Engineer: The target is a tail assembly chaperone from a Planctomycetota bacterium, possibly just one domain: MSEPNDETNATPDDAEDGLENDVEIDVEAGLLKVRRADSRYRMAAYRFVLFEGIEYTLRQHLGVPSGQYRHMNGREIAEGLRGLALREFGPLAYDVWSWWGIKTTRDWGEVVFNLIEHGLLNANEDDCIEDFDDVYDVQQALKPSRATG

The starting design is a 94-residue minibinder: MRRFKRELEEYEEILKELIRRLKEVEEEEERAGGAERARIVRERDEIIDEIFEVFEKIGEIFREIESDEEVVEYGHDVYITRVIRSLVREKREQ

Where do they meet?

Analyst: The binder's helices lie against a mostly helical site. The target offers a hydrophobic patch around Phe89, Pro91, Leu92, Val96 and Trp99, bordered by charged residues including Arg35, Arg36, Arg42 and Glu88. Every structure and binding outcome here is computed, not measured.

Engineer: Each candidate is compared with the reference, the best design so far. True or false: I80V would cost the binder some binding.

Analyst: False; it is predicted to gain binding. In helix 3, valine rests on the target's Trp99 as isoleucine does, with one carbon fewer. Binder Arg92 also gains a hydrogen bond to the backbone of target Arg87, so the benefit may be indirect. I80V enters the reference.

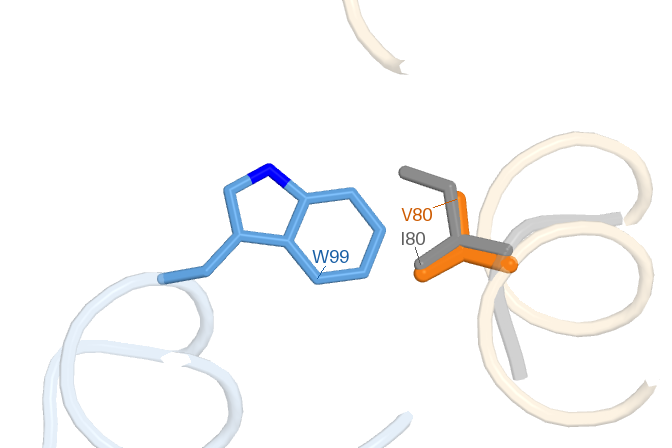
I80V beside target Trp99, with the old side chain gray, the new one orange and the target blue. Only one of the repeated predictions is pictured each time, with dashes for its possible hydrogen bonds; the discussion ignores those that don't recur across predictions.

Engineer: Which way does Y74Q move binding?

Analyst: Downward, in the prediction. The helix 3 tyrosine lies against target Arg47, whereas glutamine only grazes target Glu28, Met43 and Arg47. A flat ring probably partners arginine better.

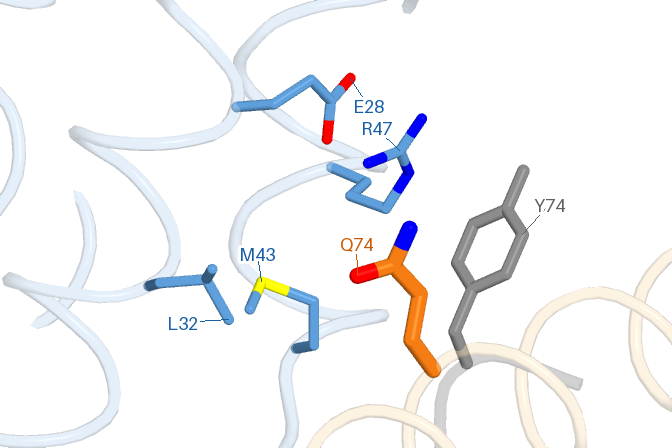
Y74Q with target Glu28, Leu32, Met43 and Arg47.

Engineer: Is H76Y harmful or helpful?

Analyst: Harmful, as modelled. Both rings reach target Trp99 from helix 3, but binder Asp77 stops packing against target Ala44. The larger ring may unsettle its neighbor.

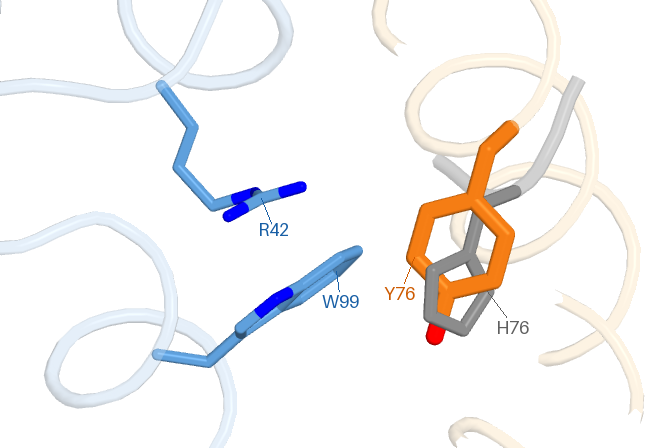
H76Y with target Arg42 and Trp99.

Engineer: Summarise what E26R does to binding.

Analyst: Predicted binding is greatly reduced. Either side chain touches target Pro91 from helix 1, so that contact doesn't explain it. Elsewhere, binder Arg85 stops packing on target Glu88 and binder Arg92 loses its hydrogen bond, suggesting that the charge reversal shifts the fit.

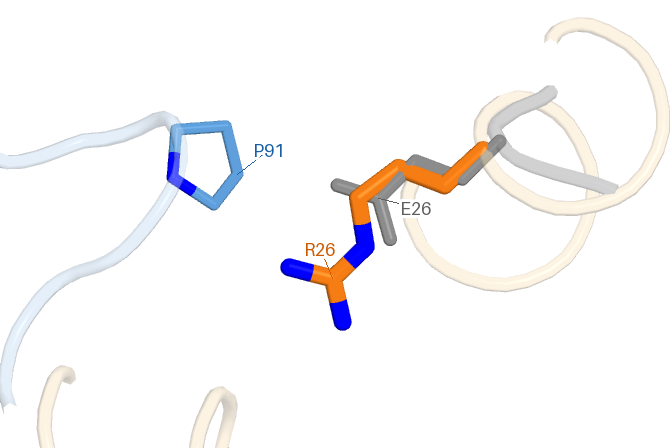
E26R near target Pro91, with the old binder laid onto the new pose.

Engineer: Could I84F weaken the interaction?

Analyst: Yes, a large weakening is expected. Phenylalanine keeps this helix 3 position's contacts with target Phe89 and Leu92 and adds Val96, but binder Arg85 loses its packing on target Glu88. The ring may be too bulky here.

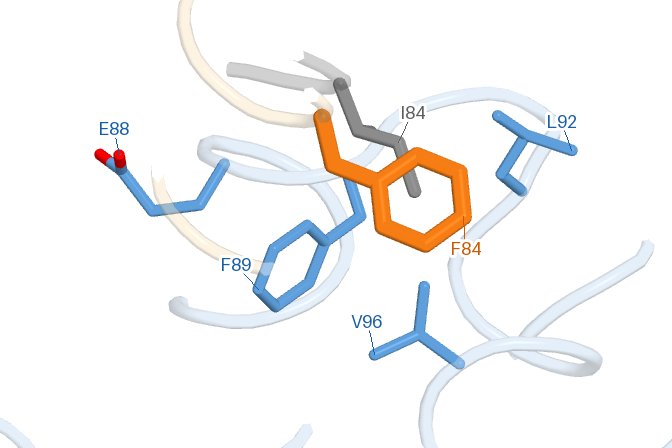
I84F among target Glu88, Phe89, Leu92 and Val96.

Engineer: True or false: D77I would cost some binding.

Analyst: True, and the predicted loss is large. The helix 3 aspartate forms a salt bridge with target Arg42 and a hydrogen bond to the backbone of target Ala44. Isoleucine's side chain can do neither, and the candidate has no reliable placement on the target.

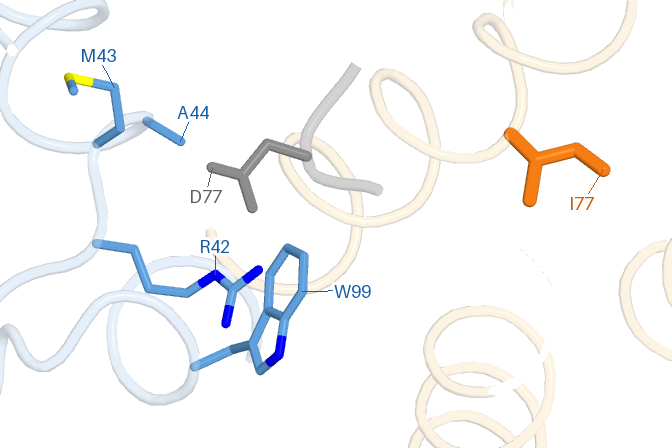
D77I laid onto the earlier design's pose, with target Arg42, Met43, Ala44 and Trp99.

Engineer: In which direction does F52L take binding?

Analyst: Modelled binding deteriorates. From helix 2, phenylalanine spans target Asp95, Val96 and Trp99, while leucine reaches only Asp95. The ring's breadth seems necessary to cover this hydrophobic surface.

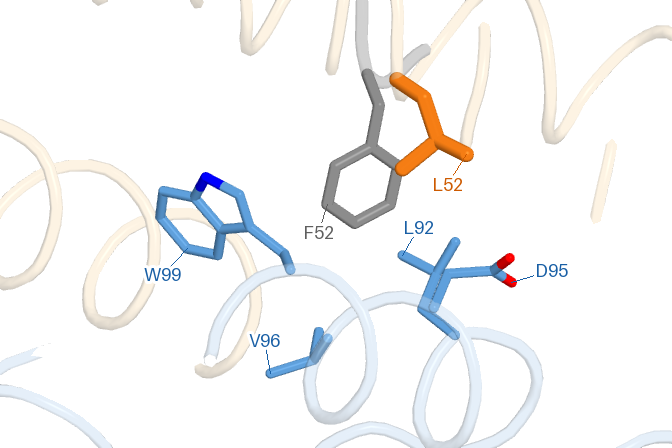
F52L with target Leu92, Asp95, Val96 and Trp99.

Engineer: Does E73F help or harm the complex?

Analyst: It is predicted to do considerable harm. The helix 3 glutamate pairs with target Arg35 and hydrogen-bonds to the backbone of target Met43. Phenylalanine merely leans on Arg35, and binder Glu70 loses its salt bridge to target Arg36. Packing appears a poor substitute for charge pairing here.

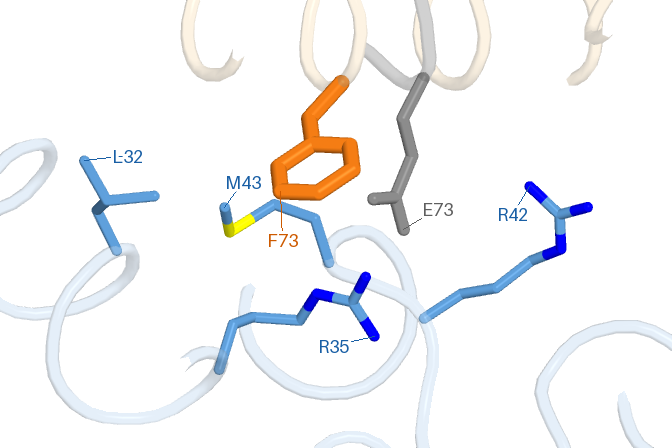
E73F with target Leu32, Arg35, Arg42 and Met43.

Engineer: What is the consequence of H76R?

Analyst: Much weaker computed binding. Histidine's contact with target Trp99 gives way to a positive charge near target Arg42, where repulsion is likely. As with H76Y, binder Asp77 stops packing on target Ala44, and binder Tyr74 also leaves target Arg47.

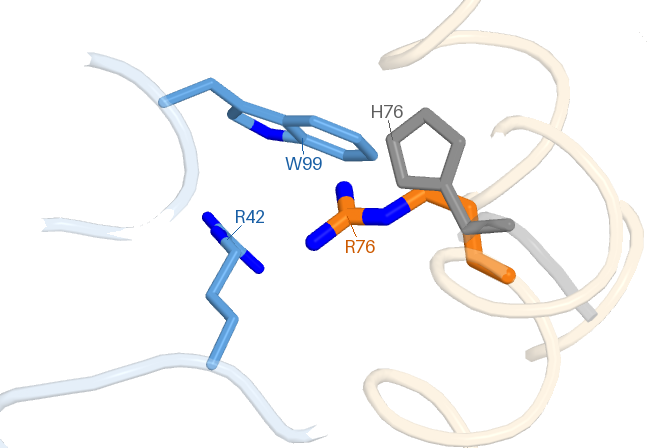
H76R with target Arg42 and Trp99.

Engineer: Could E73Y weaken the interaction?

Analyst: Yes, sharply, according to the prediction. Tyrosine finds no lasting contact in place of glutamate's bonds to target Arg35 and Met43, and binder Glu70 again parts from target Arg36. A hydroxyl apparently cannot replace the carboxylate.

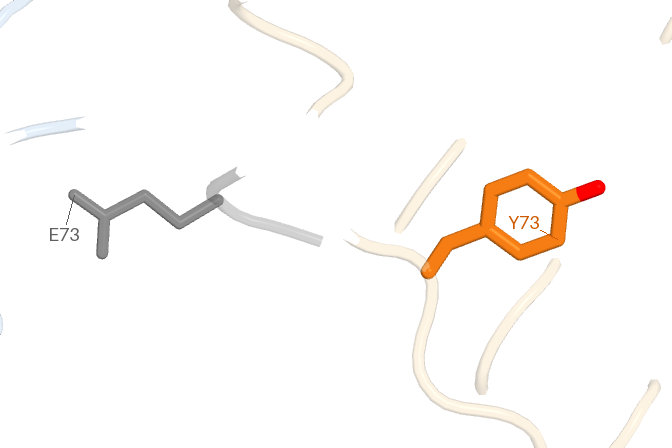
E73Y, with the old binder laid onto the new pose and no target residue close enough to draw.

Engineer: True or false: I84R would give up some binding.

Analyst: True; a large drop is predicted, and the docking becomes uncertain. Isoleucine sits against target Phe89 and Leu92, and burying a long, charged side chain there is probably costly.

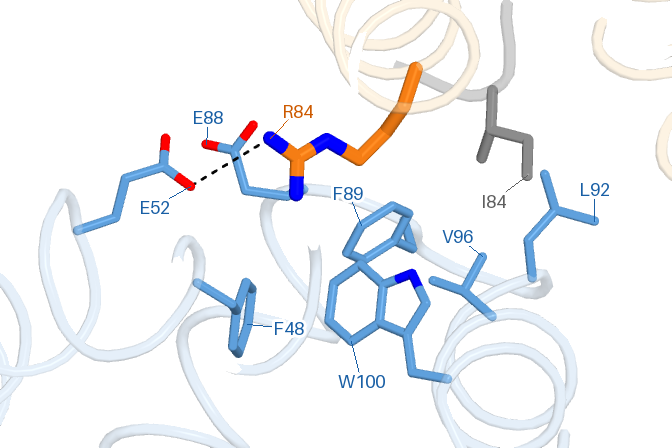
I84R with surrounding target residues, including Glu88, Phe89, Leu92 and Val96.

Engineer: Which way does binding go with I84W?

Analyst: Steeply downward, as computed. Tryptophan still touches target Phe89 and Leu92, but binder Arg85 and Val88 lose their packing on target Glu88 and Phe89, respectively. Like phenylalanine, it may wedge helix 3 away.

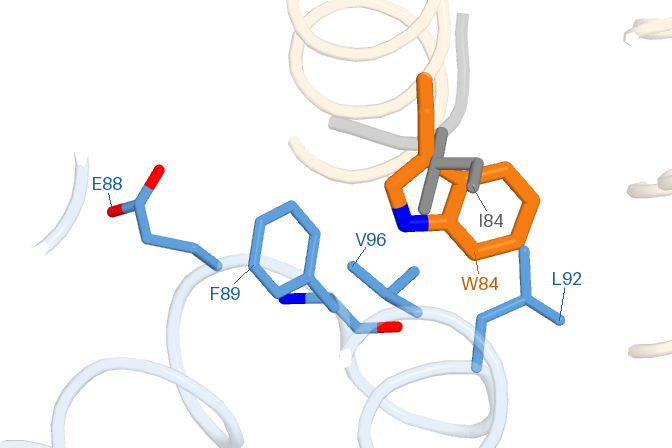
I84W among target Glu88, Phe89, Leu92 and Val96.

Engineer: Is D77G helpful or harmful?

Analyst: Harmful in the model, though less so than D77I. Glycine gives up the bonds to target Arg42 and Ala44 and only brushes target Ala44 and Trp99. The charges rearrange, perhaps compensating in part: binder Glu56 takes up target Arg42, and binder Glu70 leaves target Arg36 to replace binder Glu73 as target Arg35's salt-bridge partner.

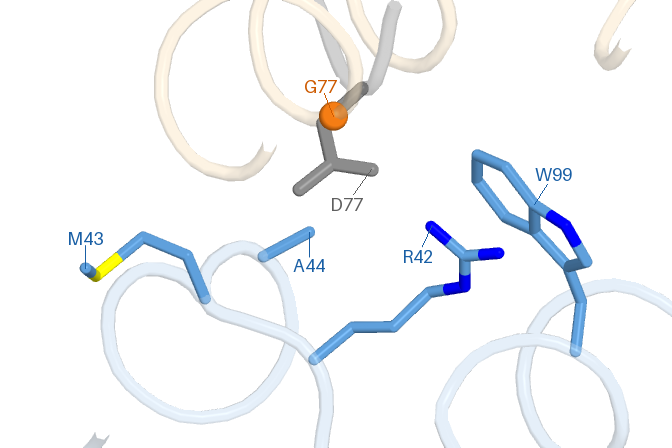
D77G with target Arg42, Met43, Ala44 and Trp99.

Engineer: Sum up the effect of I84L.

Analyst: Reduced predicted binding, though milder than with the other replacements here. Leucine keeps target Phe89 but loses Leu92. It is the same size as isoleucine, so branching seems to matter too.

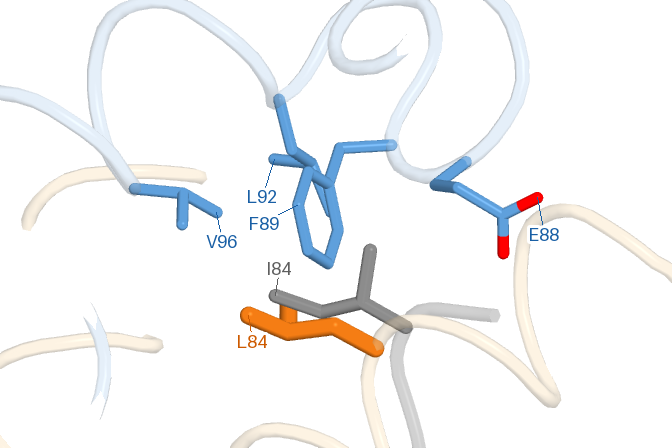
I84L among target Glu88, Phe89, Leu92 and Val96.

Engineer: Might E73R weaken the interaction?

Analyst: Yes, it is expected to weaken it greatly. The salt bridge to target Arg35 becomes a meeting of positive charges, and binder Glu70 switches from target Arg36 to Arg35. With the aromatic candidates, this suggests that position 73 needs an acid.

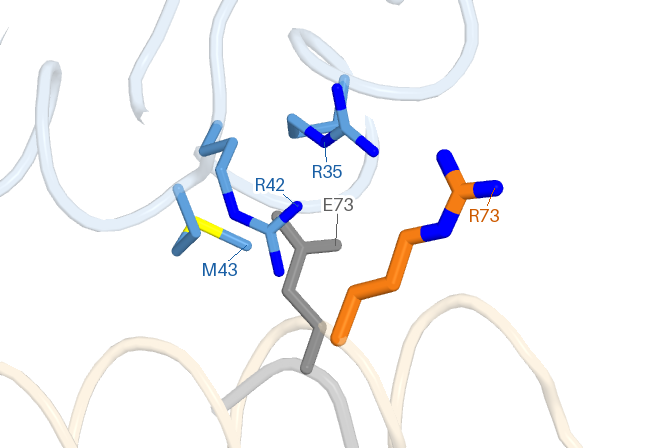
E73R with target Arg35, Arg42 and Met43.

Engineer: True or false: I48W would cost some binding.

Analyst: True, with a large modelled loss. The helix 2 isoleucine fits against target Leu92 and Asp95. Tryptophan keeps Leu92 but trades Asp95 for Pro91, probably because it is too big for the same space.

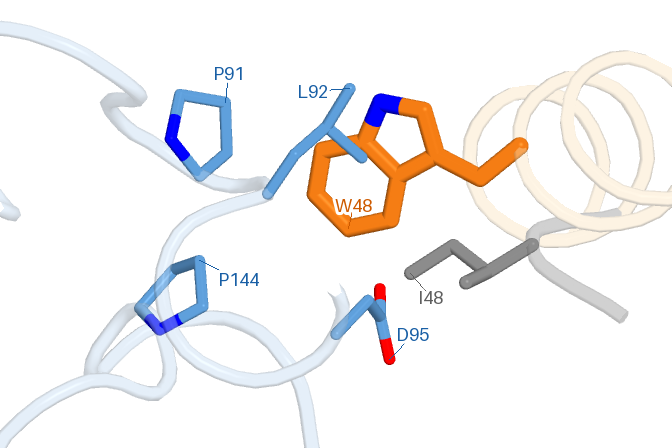
I48W with target Pro91, Leu92, Asp95 and Pro144.

Engineer: In which direction does F55V move binding?

Analyst: Upward; predicted binding improves. The helix 2 phenylalanine has no consistent target contact, whereas valine settles against target Trp99. Binder Ile19 now reaches target Leu92, although binder Ile84 loses its contacts with target Phe89 and Leu92. Removing bulk may let the helices seat differently. F55V joins the reference.

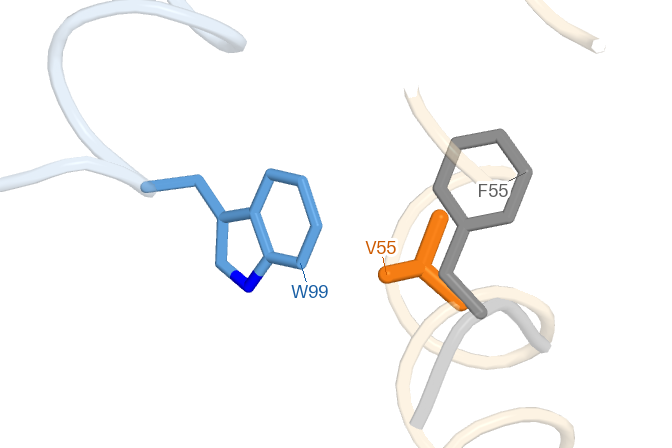
F55V beside target Trp99.

Engineer: Which design is best overall?

Analyst: The one carrying I80V+F55V, which has a confidently modelled interface and far better predicted binding than the start: MRRFKRELEEYEEILKELIRRLKEVEEEEERAGGAERARIVRERDEIIDEIFEVVEKIGEIFREIESDEEVVEYGHDVYVTRVIRSLVREKREQ

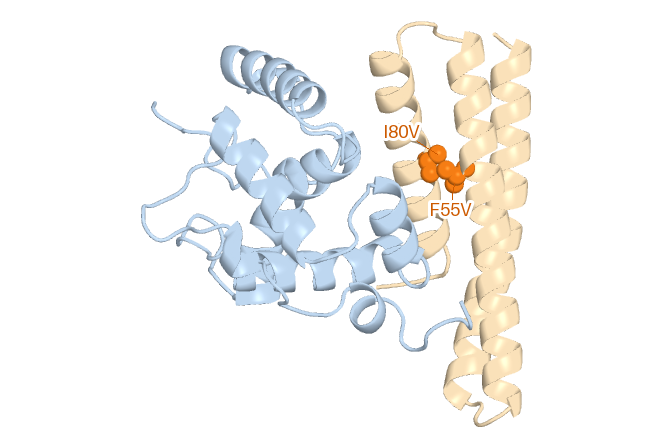
The final complex, with the target pale blue, the binder pale orange and the changed side chains as orange spheres.

Engineer: What does this target want from a binder?

Analyst: The predictions favor close-fitting side chains over its hydrophobic patch. Around target Trp99, that means valines at binder positions 55 and 80, a broad ring at 52 and histidine at 76. Isoleucine is preferred at binder position 48, against target Leu92, and at 84, although the latter's direct contacts fade in the final design.

Along the target's basic edge, the predictions favor binder Glu73 facing Arg35, binder Asp77 facing Arg42 and binder Tyr74 against Arg47. Binder Glu70 and Arg85 supply further salt bridges, though neither is edited. What to avoid, by these predictions, is large rings at binder positions 48 and 84, arginine at 26, 73, 76 or 84, and giving up the acids at 73 and 77.